The binder covers a surface of a Bet v I/Major latex protein domain-containing protein made of the target's N-terminal strand and a neighbouring helix. The strand offers backbone hydrogen bonds, while the helix presents a mixture of hydrophobic and charged side chains.

Target sequence: MAQIGKMSCELGIQTPAAKFFNLFVKQLHHLPNITDRVHEGKLHQGDWHGIGSVKNWTYTVDGKVTTCKEKIEVIDAQNKSLTFNLFDGDVGKLYKILKGHLEVIDKDDGSAIAKWTYEYEKVNEDIPPPYGYLDFVAKITKDVDAHLIKA

Starting design, an 88-residue minibinder: MTVEEIFFESKKEFEEGIDDHKDYFNRDKIIKLELEDTFTDDDGDDRTIVGTFEPLDDGKLKAEYKLINLDDDDDDDFEIIEIYDLNN

Computed backbone of the complex, before any changes:
Amino acid sequence: MAQIGKMSCELGIQTPAAKFFNLFVKQLHHLPNITDRVHEGKLHQGDWHGIGSVKNWTYTVDGKVTTCKEKIEVIDAQNKSLTFNLFDGDVGKLYKILKGHLEVIDKDDGSAIAKWTYEYEKVNEDIPPPYGYLDFVAKITKDVDAHLIKA
Amino acid sequence: MTVEEIFFESKKEFEEGIDDHKDYFNRDKIIKLELEDTFTDDDGDDRTIVGTFEPLDDGKLKAEYKLINLDDDDDDDFEIIEIYDLNN
């Protein structure tokens, strides 16, 4: 039976897609100042916003302060998407694989849709699917959208 | 277990996950959720069960469940569409 799964969610945002996407590509180091769910990000390897960069994050998921490394694997500016891998730290104790994808899609009315996807492989059958990460990105999306609209 | 039995067990697991996380649609404003589970059937074919959940205007979800054969040559899609009430 599969310990491998995938989950995605779509969230409506008021911010245009390019502006929302740009925060994650160029301004990701500001997240701790924008949302109370992200506490600290430190550069581990590479440049803060470069492909292949690795960061150490401390954040709250499922009501628990959690740590992981994040590697940026793909940035596709034309399609406003990026792919990242979460590993090591507390995350690595639960998931052999936890890969995230963000795609931001303009709507006709000047607003956008943020689509988050997680692909995962559990370390064993007792590990729940990463529903907490969908909660987390929904909160991040809301806070980032609110931040960008005020600017 | 047969493919049909596994399909309905996965559907039940998706429903339980949604029930445990009802706030996705009310508090978190998710407008579409998709869940996938992959398994290998008794014939050795890889199958994917996809659950798709979209909010309706009256506090309900349109829930769609599909069975997909990833090895493709011999399959009809199996699909169930239901209304799931978030307030129950």

Every structure and binding effect here is computed rather than measured. Each round makes replacements in the incumbent, the best design so far. At the outset, the binder's first strand pairs with target K6, S8 and E10, while binder H21, Y24 and D28 face the target helix.

Round 1. What follows from Y24L in the binder's second helix and L33E in its first strand?

Prediction: The modelled interface deteriorates. Y24 hydrogen-bonds to the backbone of target Y131 and rests against that residue, whereas leucine keeps only the contacts with target L134 and D135. E33 puts a charge against the hydrophobic L134, probably a poor match, although the two effects cannot be separated.

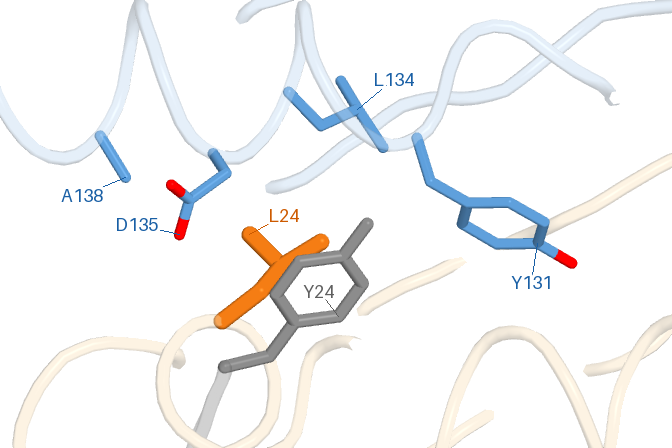
Y24L near target Y131, L134, D135 and A138, with the old side chain gray, the new one orange and target residues blue. Each close-up shows one of several predicted models, with close polar atoms joined by dashes; the text goes by what most predictions agree on, which may be fewer bonds.

Round 2. How does the binder fare with I31V and K32E, both in the first strand?

Prediction: The pair is expected to destabilize the complex greatly. Both positions lose their backbone hydrogen bonds with target E10, and binder Y24 loses its hold on target Y131. Placing glutamate where lysine lay against the acidic E10 may repel the end of the strand.

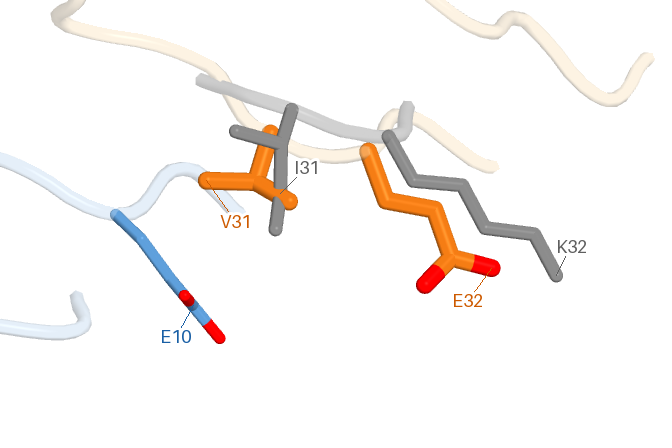
I31V and K32E beside target E10, with the old binder laid onto the new pose.

Round 3. What happens with H21R, in the loop between the binder's helices, and D28Y in the second helix?

Prediction: The modelled interface improves. R21 retains histidine's contact with target Y131 and adds a salt bridge to target D135. Y28 removes a negative charge near that same aspartate and extends the contact from target A138 to K139 and K142. Binder K29 gains a backbone bond to target G12, although binder Y24 lets go of Y131 and L134. Both replacements plausibly suit the acidic D135, and both enter the incumbent.

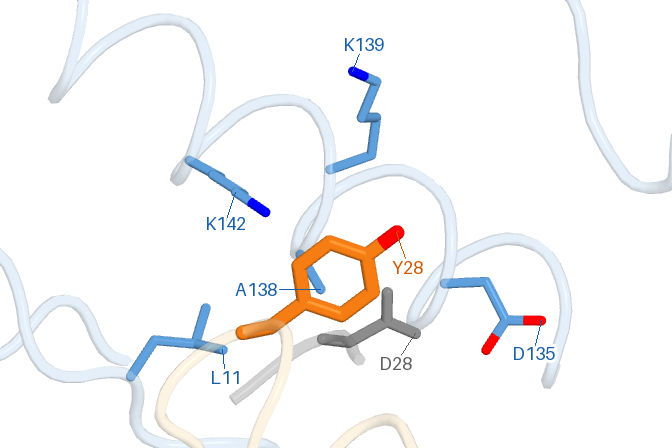
D28Y among target L11, D135, A138, K139 and K142.

Round 4. What comes of E9D and E13D in the first helix, with I31G and K32V in the strand?

Prediction: A large deterioration follows. The shorter aspartates make no lasting contact, so position 9 gives up target M1. G31 and V32 still bond to the backbone of target E10, but side-chain packing against E10 and I113 disappears, as does binder R21's salt bridge. Backbone pairing alone appears insufficient here.

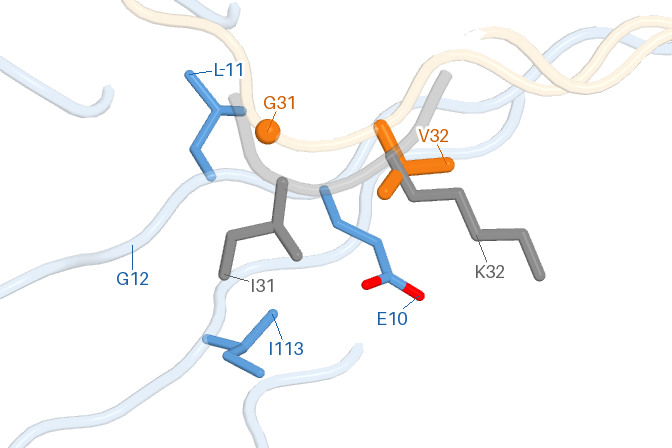
K32V and I31G near target E10, L11, G12 and I113.

Round 5. What is the effect of Y28I in the second helix and L35F in the strand?

Prediction: They strongly destabilize the modelled complex. Isoleucine only grazes the area that tyrosine covered at target A138, K139 and K142. F35 adds target L134 to leucine's contacts with M7 and Y131, yet backbone bonds to target G12 and I4 vanish. The bulkier ring may disturb how the strand lies.

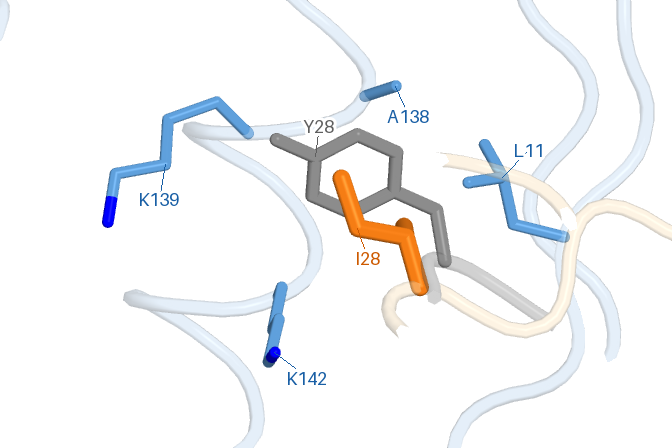
Y28I beside target L11, A138, K139 and K142.

Round 6. Suppose the first helix takes E9D and F14V, and the strand E34R and T38I. What then?

Prediction: The interface deteriorates in the model. D9 again falls short of target M1, and V14 loses a faint contact with target Y131. R34 and I38 preserve backbone bonds to target S8 and I4, and I38 also packs against I4. These small changes do not clearly explain the result.

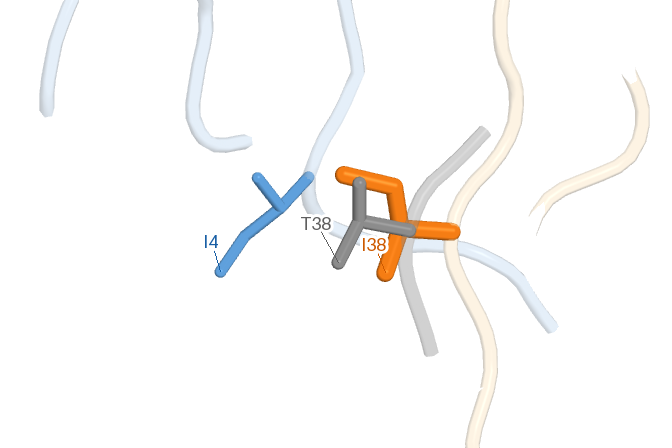
T38I beside target I4.

Round 7. How do G17T in the first helix, R21N in the loop, Y28G in the second helix and L35F in the strand work together?

Prediction: The complex is predicted to be far less stable. N21 and G28 have no persistent contacts, forfeiting the salt bridge to target D135 and the tyrosine's broad packing. That probably outweighs T17 reaching target Y131 and F35 reaching L134. The backbone bond to target I4 is lost again.

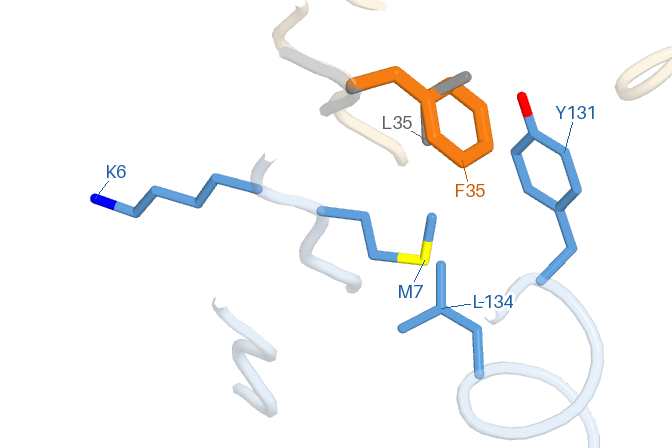
L35F among target K6, M7, Y131 and L134.

Round 8. What if two strand charges are reversed by K32E and E36K?

Prediction: The modelled interface deteriorates sharply. The binder shifts, with position 32 pairing to target S8 instead of E10, and position 36 to I4 instead of K6. Binder R21 also loses its salt bridge. Each original side chain lay against an opposite charge, so the reversals may drive this two-residue slip.

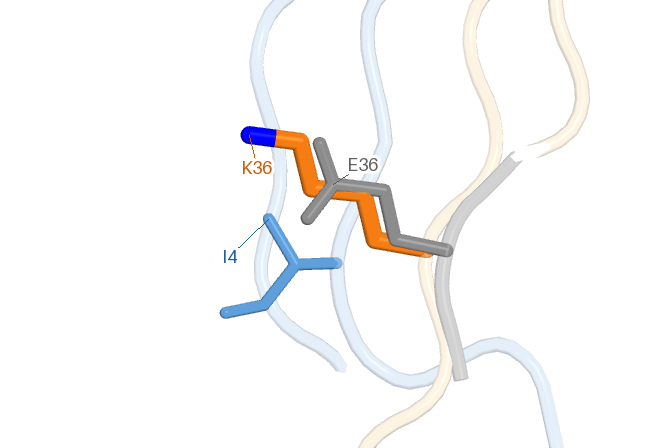
E36K beside target I4, with the old binder laid onto the new pose.

Round 9. What results from I30V, in the loop before the strand, plus I31D, E34Q and L35F within it?

Prediction: These replacements greatly destabilize the computed complex. V30 still touches target L11, Q34 keeps its backbone bond, and F35 again reaches target L134. D31 stops packing against target E10 and I113 and brings a negative charge near E10, a likely penalty. Binder R27 takes over the salt bridge to target D135 as R21 disengages.

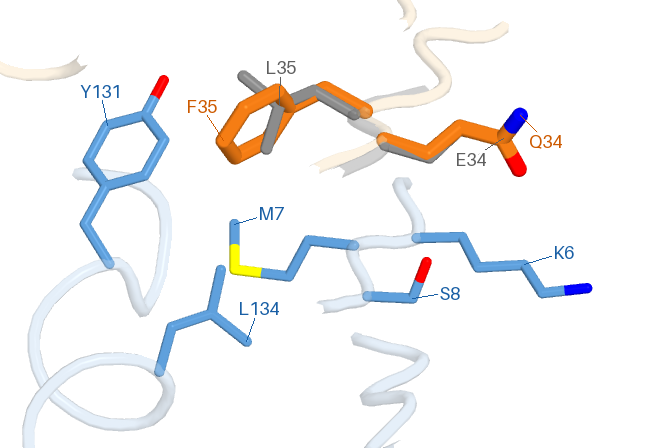
L35F and E34Q near target K6, M7, S8, Y131 and L134.

Round 10. Where do Y24F in the second helix and I31T, E34L and E36P in the strand lead?

Prediction: The modelled interface is much poorer. Proline has no amide hydrogen to donate, which likely explains the lost backbone bond to target K6. T31 trades packing on target E10 and I113 for another hydrogen bond, and binder R21 loses its salt bridge. L34 stays paired with target S8, and F24 spreads from target D135 onto C9, L134 and A138, without rescuing the design.

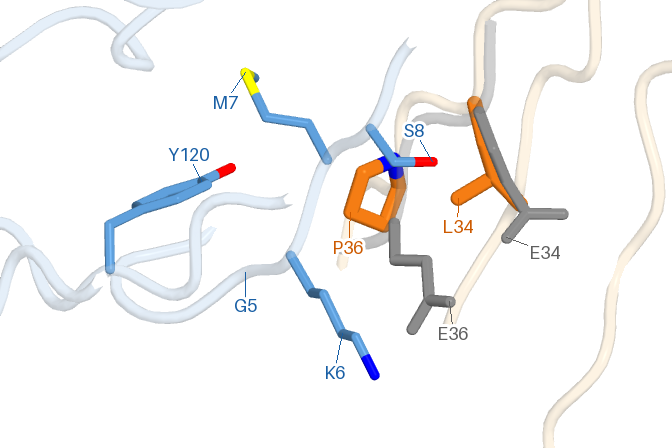
E36P and E34L near target G5, K6, M7, S8 and Y120.

Round 11. What do E13T in the first helix and E34G in the strand do?

Prediction: Computed stability is essentially unchanged, and the incumbent stays. Position 13 only brushes the target with either side chain. Glycine at 34 still bonds to target S8, suggesting that this position contributes mainly through its backbone.

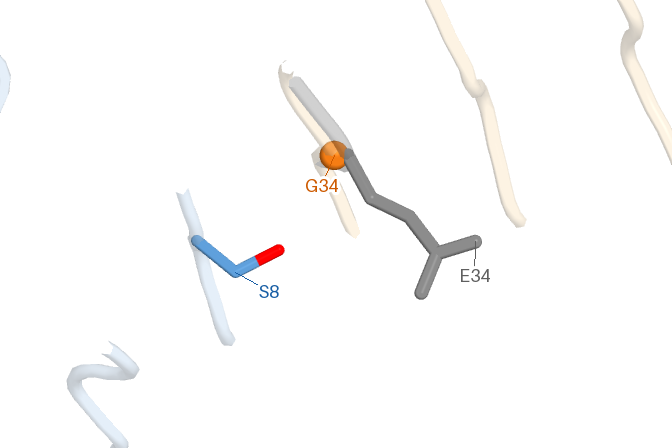
E34G beside target S8.

Round 12. How does the complex respond to R21K in the loop, Y28N in the second helix, and I31A and E36L in the strand?

Prediction: It is heavily destabilized in the model. K21 keeps the positive charge but none of arginine's contacts. N28 hydrogen-bonds to target D135 while abandoning K139 and K142, and A31 loses its side-chain packing. L36 preserves the contacts with target K6, though without a complementary charge. Several losses probably add up.

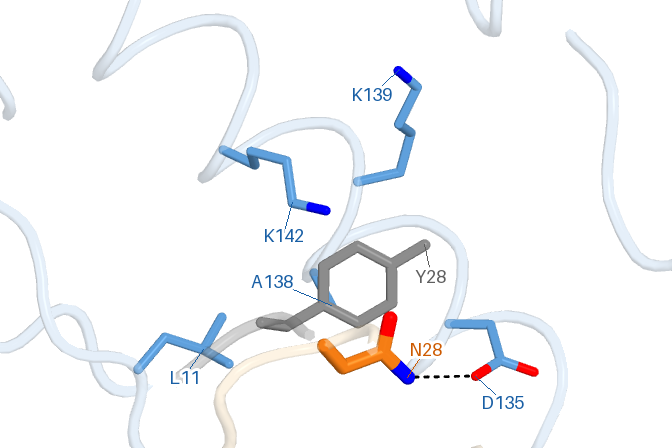
Y28N among target L11, D135, A138, K139 and K142.

Round 13. What about G17V and Y24L in the helices, I30V in the loop and E34I in the strand?

Prediction: This set is predicted to stabilize the complex. V17 packs against target Y131, which glycine scarcely reached. L24 adds target L134 to its D135 contact, V30 adds C9 to L11, and I34 keeps the bond to S8. Binder E13 now hydrogen-bonds to Y131, and R21 gains a second salt bridge, to target D62, although a few contacts, including the bond to target G12, are lost.

Better hydrophobic packing is a plausible cause, but no single replacement can be credited. Unlike in round 1, Y24L has no bond to Y131 left to sacrifice. All four are carried forward.

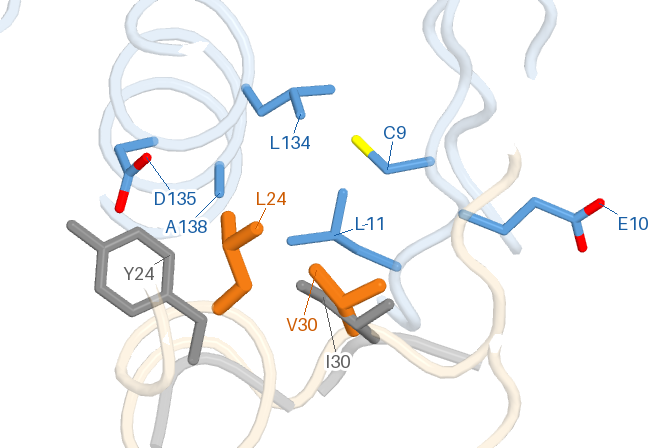
I30V and Y24L near target C9, E10, L11, L134, D135 and A138.

Round 14. What happens on restoring two starting residues, with R21H in the loop and I34E in the strand?

Prediction: The modelled interface holds about level, so the incumbent remains. H21 lacks both salt bridges but still packs against target Y131 and D135 and hydrogen-bonds to the latter. Staying engaged there may matter more than carrying a charge. E34 keeps the backbone bond to target S8.

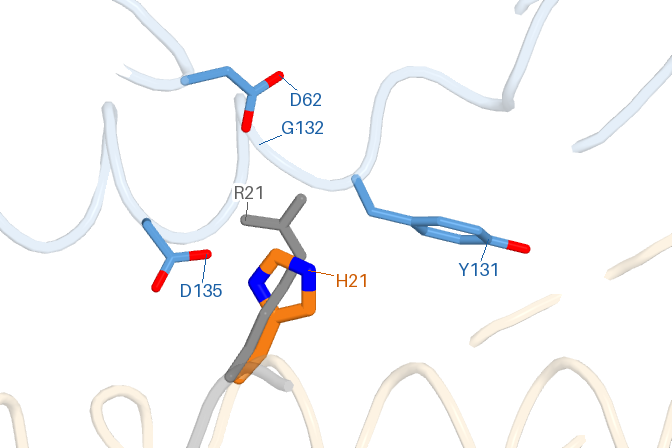
R21H among target D62, Y131, G132 and D135.

Round 15. How do L24N in the second helix and L33M in the strand compare?

Prediction: Little changes in predicted stability, and neither is kept. N24 exchanges packing on target L134 and D135 for a hydrogen bond to D135, while M33 maintains a hydrophobic contact with L134. Regained contacts with target G12 and K142 may offset those lost with D62 and C9.

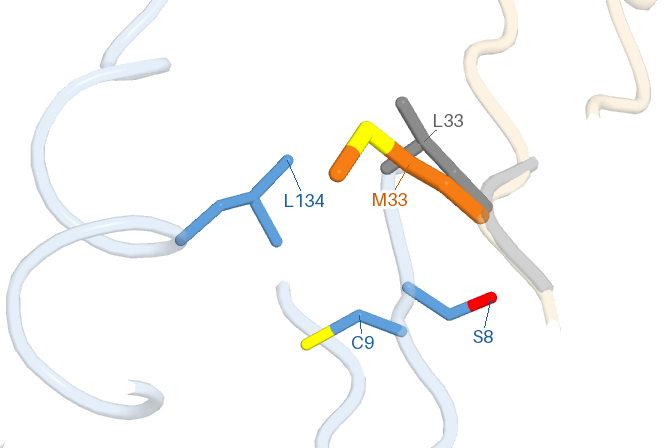
L33M near target S8, C9 and L134.

Round 16. What follows from E13I in the first helix, V30Y in the loop, and I31Y and E36W in the strand?

Prediction: The modelled interface deteriorates severely. I13 cannot hydrogen-bond to target Y131, Y30 loses valine's packing on target C9 and L11, and Y31 loses both the backbone bond to E10 and the contact with I113. W36 extends from target K6 to M7 and S8, but the rings at 30 and 31 seem too bulky for their sites.

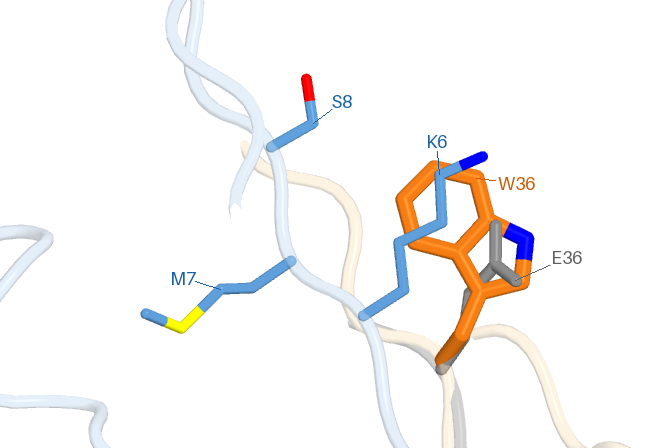
E36W beside target K6, M7 and S8.

Round 17. What is the outcome of E13W in the first helix, V30I in the loop, and I31H and E36H in the strand?

Prediction: They destabilize the modelled complex. W13 touches target Y131 without glutamate's hydrogen bond, I30 loses target C9, and H31 keeps its backbone bond but no longer packs on E10 or I113. H36 stays against target K6 without the negative charge. Any of these losses could contribute.

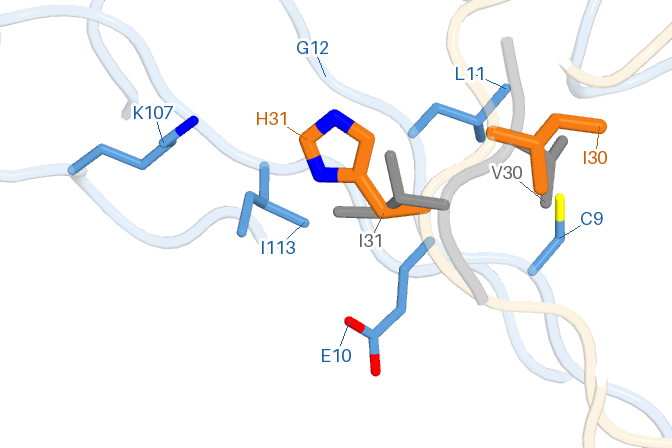
I31H and V30I near target C9, E10, L11, G12, K107 and I113.

The best design overall is the incumbent from round 13, carrying G17V, H21R, Y24L, D28Y, I30V and E34I. Its predicted interface is confident and far better than the starting one.

Final sequence: MTVEEIFFESKKEFEEVIDDRKDLFNRYKVIKLILEDTFTDDDGDDRTIVGTFEPLDDGKLKAEYKLINLDDDDDDDFEIIEIYDLNN

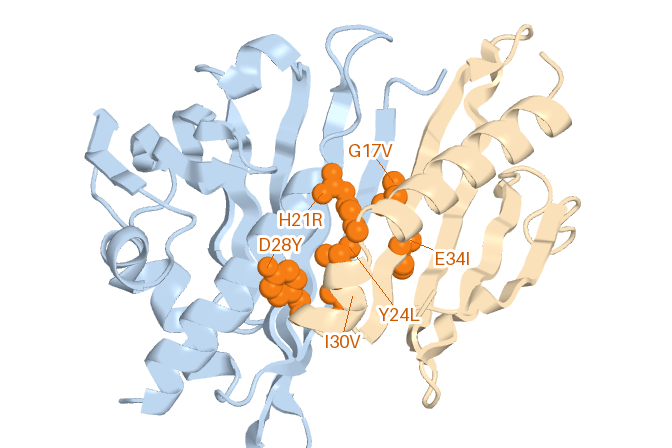
The final complex, with the target pale blue, the binder pale orange and side chains that differ from the start shown as orange spheres.

The predictions favor a binder strand paired with target I4, K6, S8 and E10, though most side-chain preferences are inferred from combined replacements. Binder I31 supplies hydrophobic packing against target E10 and I113, while binder K32 and E36 complement the charges of target E10 and K6. Position 34 tolerates very different side chains. Leucine or methionine suits 33, leucine suits 35, and a compact valine at 30 fits against target C9 and L11.

Against the target helix, the predictions favor arginine or histidine at binder position 21 to engage target D135, and tyrosine at 28 to cover A138 and K139. Binder V17 and E13 meet target Y131, while 24 accepts leucine or asparagine. They argue against reversing the strand's charges, shrinking 28 or 31, and introducing proline at 36, acidic residues at 31 or 33, or aromatic rings at 30, 31 or 35.